Scientist: The target is phage endodeoxyribonuclease I from Weissella.

Target sequence: MIYIQAEVVLPMTHASGNQMEHNTHTNTVFRTPGYHKYQKYIVDSLQELGDELGWKVPKGTALQLKMLFTYPVPESKVNTKAKRAAFEAGKIYPITRGTVDLDNSTKAAADALQEAFDFDDSQFIFEMLGKKYGLDNRLYVEISDAEVDW

Starting minibinder: DDNDGEVYSVQEFVVPISPTRRRFVRIVIRRGEGGYAVSLTFARLGASLTETRPARTRREAEAIAAERLDHVFAALARKAQ

Co-folded model of the target and the binder:
Amino acid sequence: MIYIQAEVVLPMTHASGNQMEHNTHTNTVFRTPGYHKYQKYIVDSLQELGDELGWKVPKGTALQLKMLFTYPVPESKVNTKAKRAAFEAGKIYPITRGTVDLDNSTKAAADALQEAFDFDDSQFIFEMLGKKYGLDNRLYVEISDAEVDW
Amino acid sequence: DDNDGEVYSVQEFVVPISPTRRRFVRIVIRRGEGGYAVSLTFARLGASLTETRPARTRREAEAIAAERLDHVFAALARKAQ
């Protein structure tokens, strides 16, 4: 059963969990301003809607989290009719060395969701992560009953 | 989109909360193998949130839909002031 589906169109690219700096004055490690701006945008977009909805995460159940990170397709990958047709068929993937790894994409988004919805992430026993090209920067999220098929 | 005959009800609303801000509200009742699902979508430009609740019977599904719409419209009415 899917309990929550959320979608946010972002005015910036997805933050990476390795965006950190060292503050030599306090001897601490912290996230960059860009990381915090990304997280705040997701929270501001979703928390108001969640509060108005009065939504609550089911307690005492095993949950799974699905996240899909959409990146705008580079112009060079759609600059011919054949390439555009391949993109529209879903055949062009963000797999070159310069694209963000899924592992690094998850932390910022997951932290934002936990803040926006005030849930206990210990309930998530399974996470599904994906990335794709599309027309904008976008985050899609599902929270559902855990369904492990392995 | 969904299979024909699985959607029982669709209700959609556009609710102004200020001269420049609107909310889109959509509630869908679907019939599946094990009963019904009531999905309420709450959206603005650039963001959406959908909750889904199970129901055993059509009557229960309709009661959930009515309660959720009442809740959301009350919350939006307070925000529109």
């Amino acid at each position: 059963m899917i309990y929550i589906q959320a979608e946010v169109v972002l005015p910036m690219t997805h933050a990476s969990g390795n965006q950190m700096e060292h503050n030599t004055h306090t001897n601490t490690v912290f996230r960059t301003p860009g990381y915090h701006k990304y997280q705040k945008y997701i929270v501001d977009s979703l928390q108001e809607l969640g509060d108005e909805l009065g939504w609550k995460v089911p307690k005492g159940t095993a949950l799974q989290l699905k996240m899909l990170f959409t990146y705008p397709v580079p112009e060079s990958k759609v600059n011919t009719k054949a390439k555009r047709a391949a993109f529209e068929a879903g055949k062009i993937y963000p797999i070159t060395r310069g694209t963000v790894d899924l592992d690094n994409s998850t932390k910022a988004a997951a932290d934002a969701l936990q803040e926006a919805f005030d849930f206990d992430d210990s309930q998530f026993i399974f996470e599904m992560l994906g990335k794709k090209y599309g027309l904008d920067n976008r985050l899609y999220v599902e929270i559902s009953d855990a369904e492990v098929d392995w | 989109d969904d299979n024909d005959g699985e959607v029982y009800s669709v209700q959609e609303f556009v609710v102004p909360i200020s001269p420049t801000r609107r909310r889109f509200v959509r509630i869908v009742i679907r019939r599946g193998e094990g009963g019904y699902a009531v999905s309420l979508t709450f959206a603005r430009l650039g963001a959406s949130l959908t909750e889904t609740r199970p129901a055993r019977t059509r009557r229960e599904a309709e009661a959930i839909a009515a309660e959720r719409l009442d809740h959301v419209f009350a919350a939006l009415a307070r925000k529109a002031q």

Every structure and binding outcome here is predicted rather than measured.

In the first trial, what does T to L at position 50, on binder strand 4, do?

Colleague: The modelled interface deteriorates sharply. T50 makes a backbone hydrogen bond with target Q5, while the leucine variant cannot be placed reliably. Leucine offers the same backbone groups, so that bond alone doesn't explain the loss.

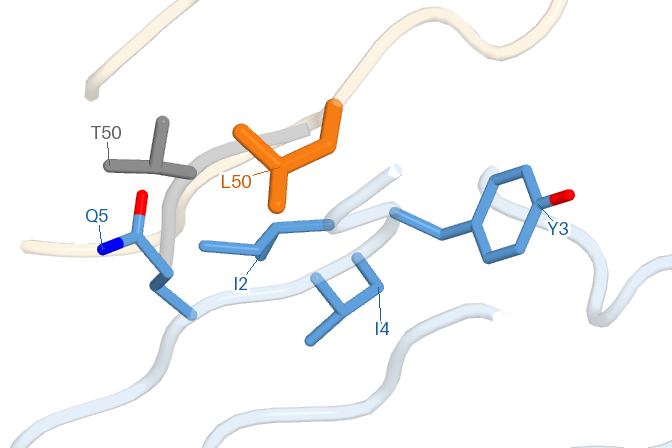
T (gray) to L (orange) at position 50, overlaid on the earlier pose, with target I4 and Q5 in blue. Each close-up shows one of several predicted models, with close polar atoms joined by dashes; some don't hold up in repeat predictions, and the text doesn't count them.

Scientist: And T to Y at position 50?

Colleague: That too is expected to reduce affinity greatly. No dependable pose replaces the pairing with target Q5. Threonine's beta-branched side chain may support the strand better than the larger leucine or tyrosine.

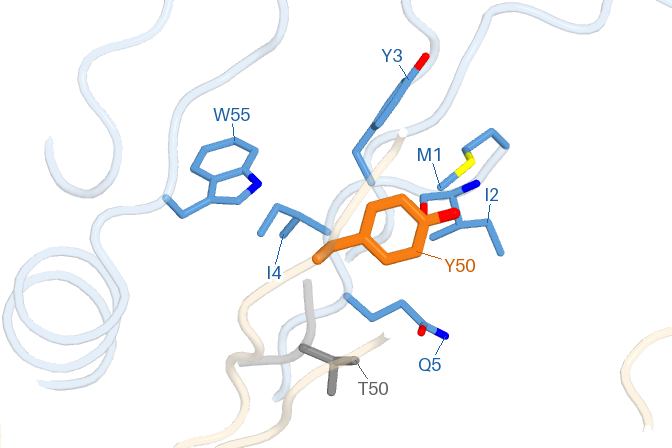
T to Y at position 50, overlaid on the earlier pose near target Y3, I4 and Q5.

Scientist: What about K to R at position 79, in the binder's helix?

Colleague: Predicted affinity is about the same. Both positive side chains lie against target E48 and E52 and form salt bridges with them. Binder D2 gains contact with target M1, without evident benefit.

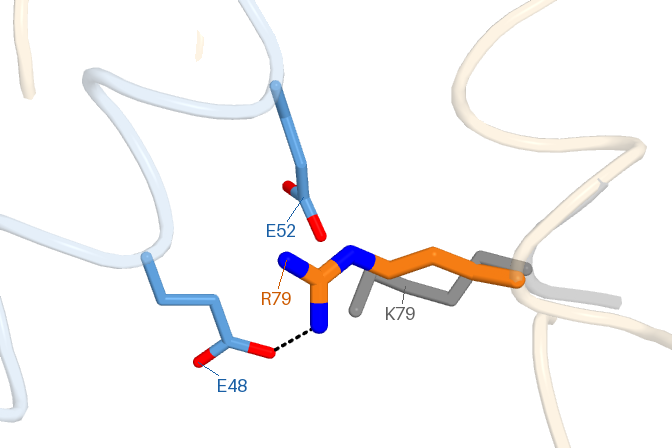
K to R at position 79, with target E48 and E52.

Scientist: How does R to D at position 53, on strand 4, fare?

Colleague: It is computed to be highly unfavorable. Binder R53 only grazes target M1, yet aspartate leaves the pose uncertain. The charge reversal may disturb the binder itself.

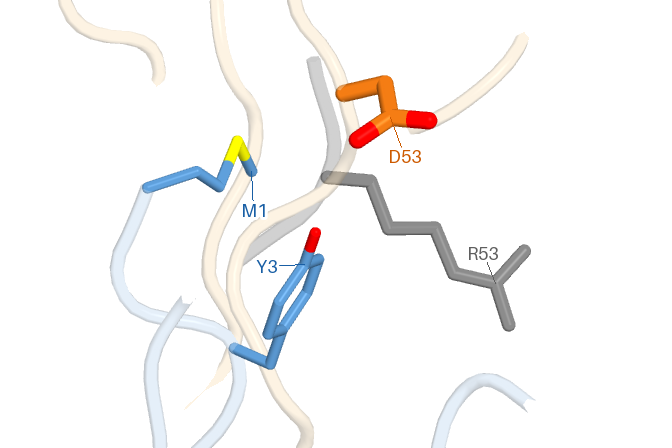
R to D at position 53, overlaid on the earlier pose near target M1 and Y3.

Scientist: And D to P at position 2, in the binder's N-terminal loop?

Colleague: The modelled interface improves, making this the current lead. Aspartate has no consistent partner, whereas proline rests against target Y3. Binder T52 also reaches that tyrosine, though R44 loses its packing against target S45. Proline may stiffen the loop while offering the ring a nonpolar surface.

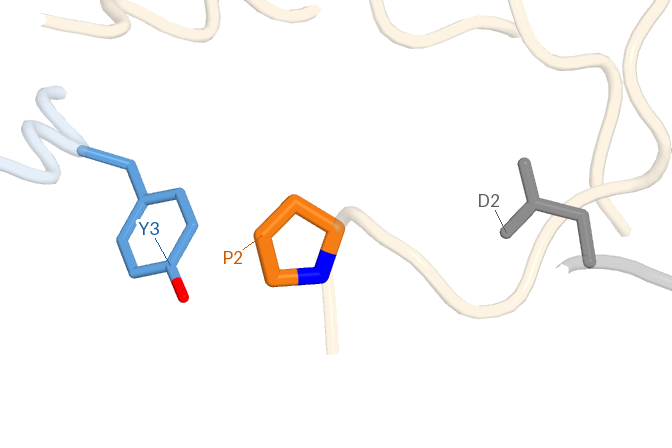
D to P at position 2 beside target Y3, with the old binder overlaid on the new pose.

Scientist: What follows from A to Y at position 47, on strand 4?

Colleague: The swap is expected to reduce affinity severely. Alanine lightly touches target E7, V8, S45 and L49, and tyrosine yields no trustworthy pose. There is probably too little room for a ring between the target's strand and helix.

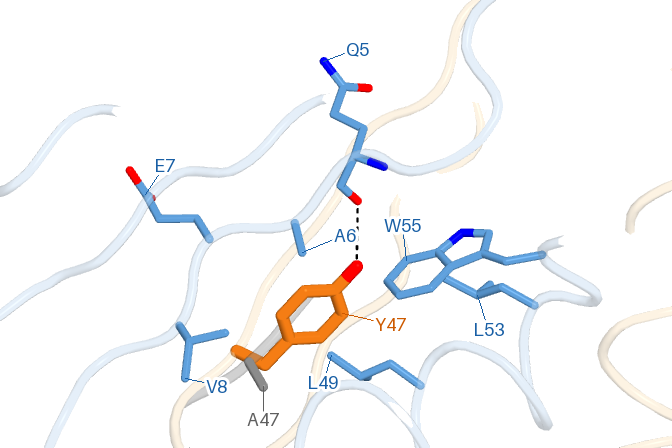
A to Y at position 47, with target E7, V8 and L49.

Scientist: What about D to S at position 1?

Colleague: It is computed to be neutral. The binder's tip trades a faint contact with target Y3 for one with E142, and binder K79 loses its salt bridge to target E48. The current lead stays.

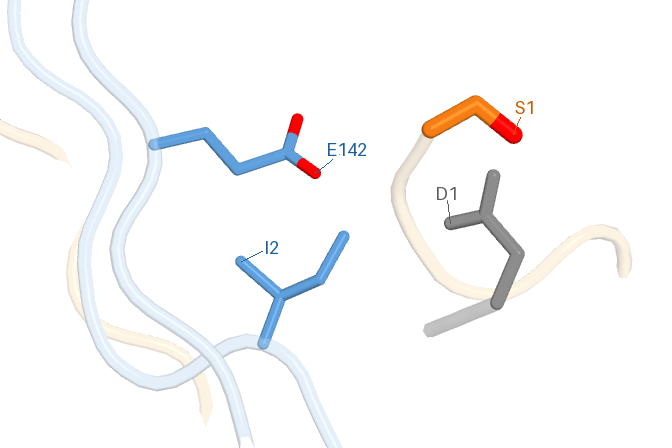
D to S at position 1 near target I2 and E142, with the old binder overlaid on the new pose.

Scientist: How does T to Y at position 50 fare with binder P2 present?

Colleague: The modelled interface again deteriorates badly. T50 pairs with the backbone of target Q5, while the tyrosine variant has no reliable placement, even with the proline.

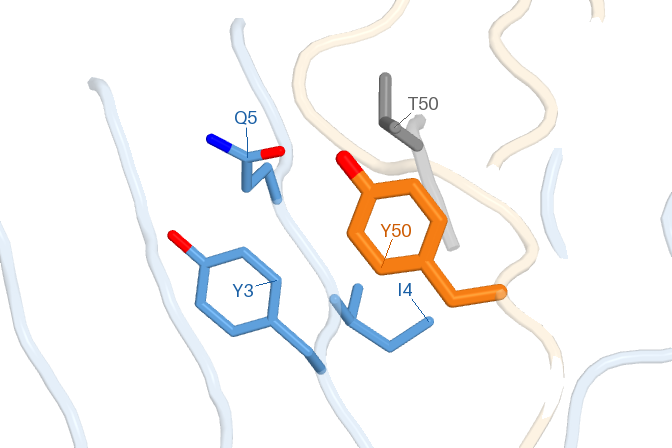
T to Y at position 50, overlaid on the earlier pose beside target Y3, I4 and Q5.

Scientist: And Y to F at position 36, on strand 3?

Colleague: Expected affinity hardly moves. Neither ring keeps contact with the target, so the hydroxyl seems dispensable.

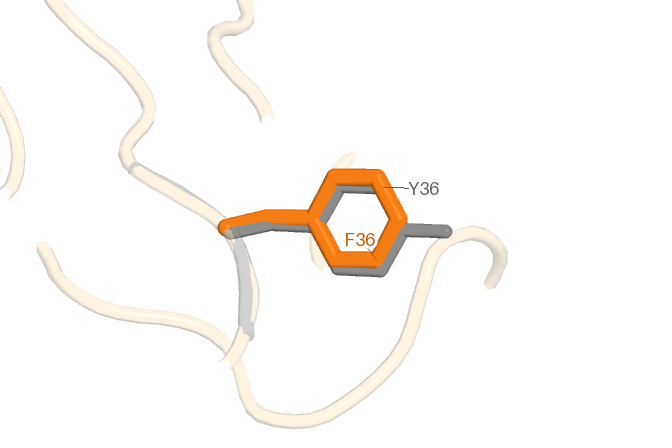
Y to F at position 36, with no target residue close enough to draw.

Scientist: What does H to Y at position 71, in the helix, do?

Colleague: The modelled interface holds level. Histidine donates or shares a hydrogen bond with the backbone of target L53, while tyrosine leans against L53 and G54. The packing may offset the lost bond.

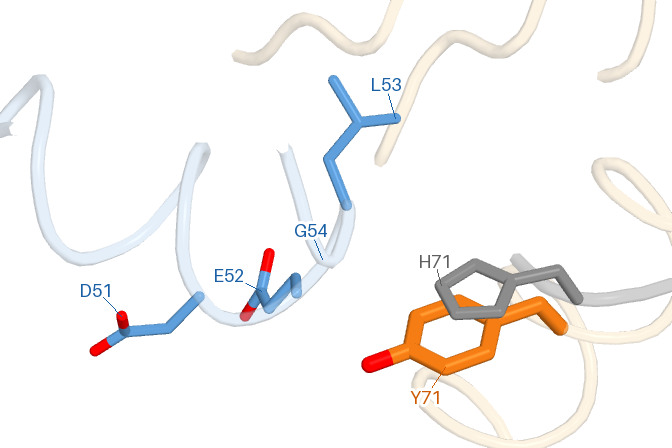
H to Y at position 71, with target L53 and G54.

Scientist: How about N to L at position 3, in the N-terminal loop?

Colleague: That is computed to be unfavorable. Asparagine skims target Y3 and Q5, whereas leucine settles against I2. Binder R44 regains packing with target S45, but binder E51 and T52 lose theirs with target L53 and Y3, respectively. Those losses may outweigh the gains.

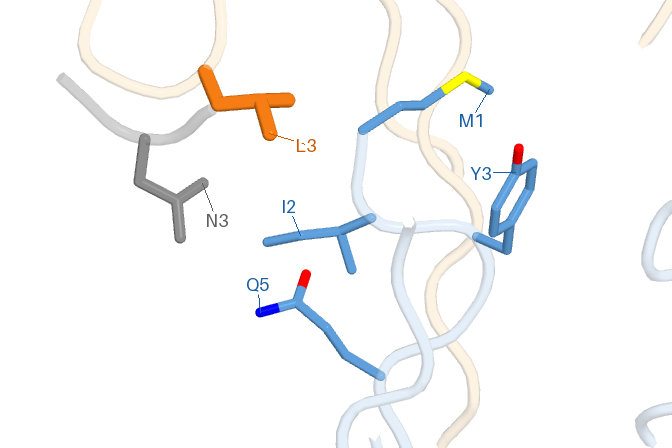
N to L at position 3, with target I2, Y3 and Q5.

Scientist: And G to I at position 32, in another binder loop?

Colleague: This swap is expected to enhance affinity, and it joins P2 in the current lead. Glycine has no lasting contact, and isoleucine only brushes target M1. However, binder P2 and N3 now pack against target I2, and N3 hydrogen bonds to its backbone. The benefit may therefore be indirect. It comes despite binder E51 and T52 losing packing, and K79 losing its salt bridge to target E48.

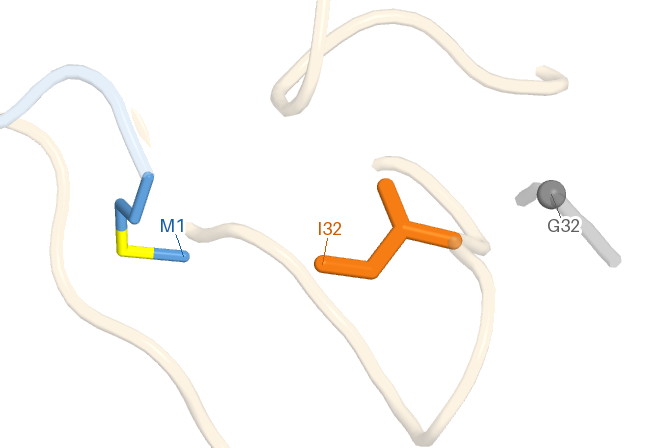
G to I at position 32, with target M1.

Scientist: With binder I32 present, what does N to L at position 3 do?

Colleague: The modelled interface deteriorates. Asparagine's hydrogen bond and packing with target I2 disappear, and leucine finds no stable partner. Binder P2 and H71 also lose packing, although K79 recovers its bridge to target E48. Both trials suggest that the polar asparagine positions this loop better.

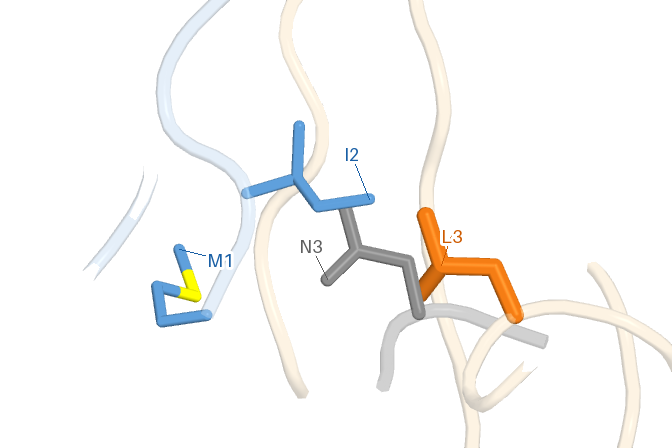
N to L at position 3, with target M1 and I2.

Scientist: What about L to N at position 76, in the helix?

Colleague: Predicted affinity is essentially unchanged. Leucine just reaches target E52, while asparagine packs against it and hydrogen bonds to its backbone. Elsewhere, contacts with target L49 and L53 are both gained and lost, perhaps cancelling out. The current lead keeps L76.

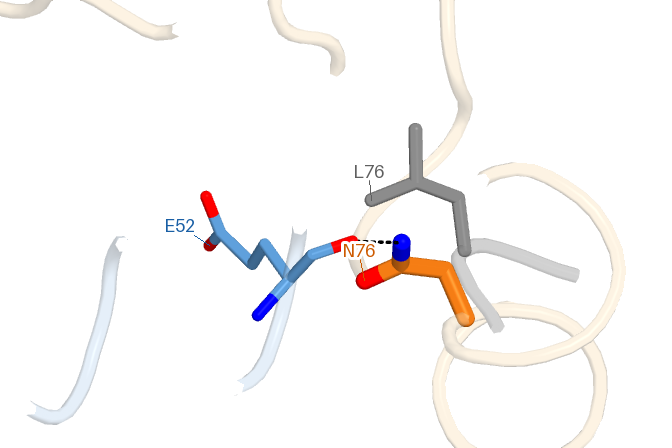
L to N at position 76 beside target E52, with the old binder overlaid on the new pose.

Scientist: And P to L at position 2?

Colleague: It is expected to reduce affinity. Proline sits against target M1 and I2, but leucine holds neither, and binder N3 also lets go of I2. Binder R44 loses a salt bridge to target E48, and added packing along the target's helix doesn't compensate. Since both aspartate and leucine trail proline, its rigidity probably matters more than hydrophobicity alone.

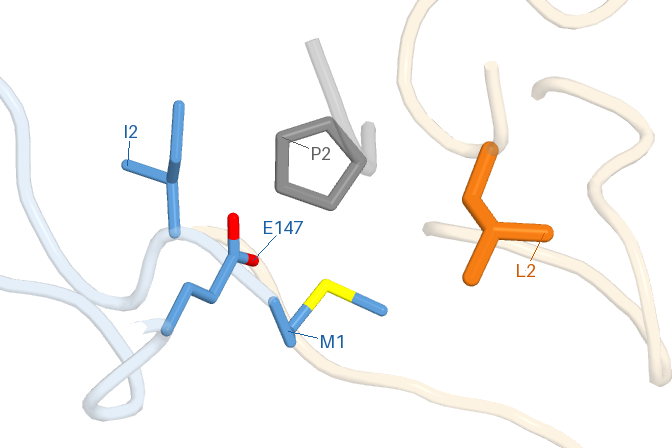
P to L at position 2, with target M1, I2 and E147.

Scientist: How does L to I at position 40, on strand 3, fare?

Colleague: The swap is computed to be neutral. Both isomers press against target L53, which seems to accept either shape.

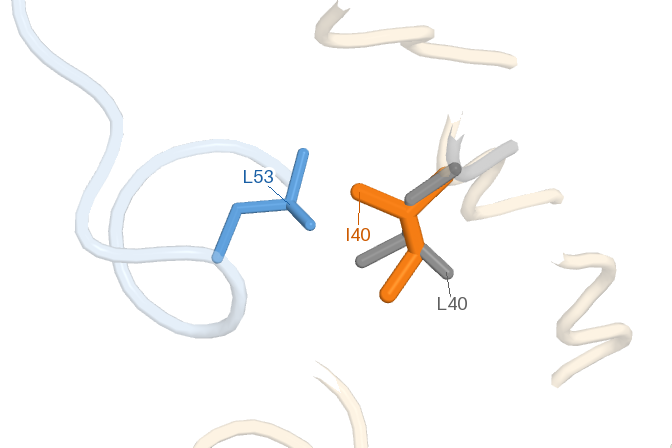
L to I at position 40, with target L53.

Scientist: And F to L at position 42, on the same strand?

Colleague: That is computed to be favorable and becomes the current lead. Leucine keeps phenylalanine's contacts with target L49, E52 and L53. Binder R23 gains packing with target L49, and binder E51 and V72 with target L53, while H71 loses its own there. The smaller side chain may let its neighbors close around the target's helix.

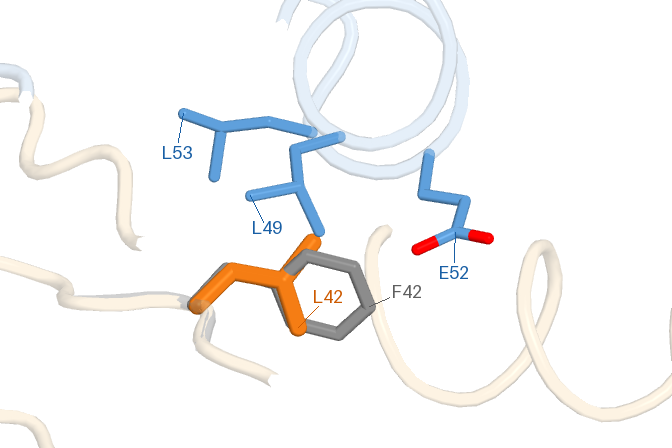
F to L at position 42, with target L49, E52 and L53.

Scientist: Which design ranks highest overall?

Colleague: The one combining D to P at position 2, G to I at position 32 and F to L at position 42. Its interface is confidently predicted, and it ranks far above the start.

Final sequence: DPNDGEVYSVQEFVVPISPTRRRFVRIVIRRIEGGYAVSLTLARLGASLTETRPARTRREAEAIAAERLDHVFAALARKAQ

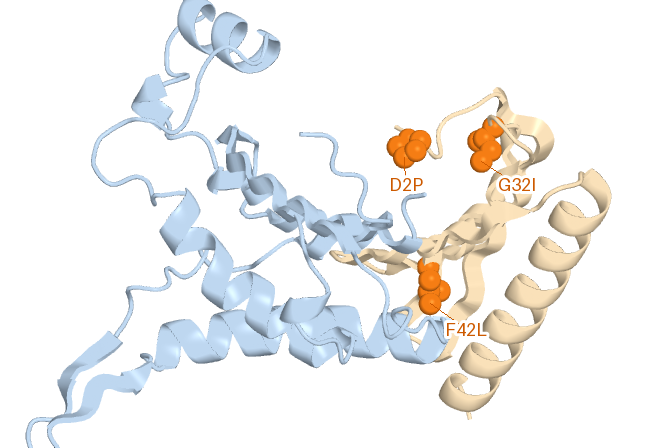
The final complex, with the target pale blue, the binder pale orange and side chains that differ from the start as orange spheres.

Scientist: What does this target want from a binder?

Colleague: The predictions favor a strand that pairs with the target's own, with binder G46, S48, T50 and T52 making backbone hydrogen bonds to target V9, E7, Q5 and Y3. Beside it, they favor aliphatic packing. Binder L49 meets target I4, A6, L49, L53 and F117, leucine or isoleucine serves at position 40, and leucine outranks phenylalanine at 42.

On the target's helix, acidic E48 and E52 are matched by positive binder residues at 21, 23, 44 and 79, with lysine or arginine serving at 79. Binder R68 and H71 hydrogen bond to the backbone of target L53. Near the target's N-terminus, the models prefer binder proline at 2, asparagine at 3 and isoleucine at 32.

They argue against leucine at binder positions 2 and 3, and most strongly against tyrosine at 47, leucine or tyrosine at 50, and aspartate at 53.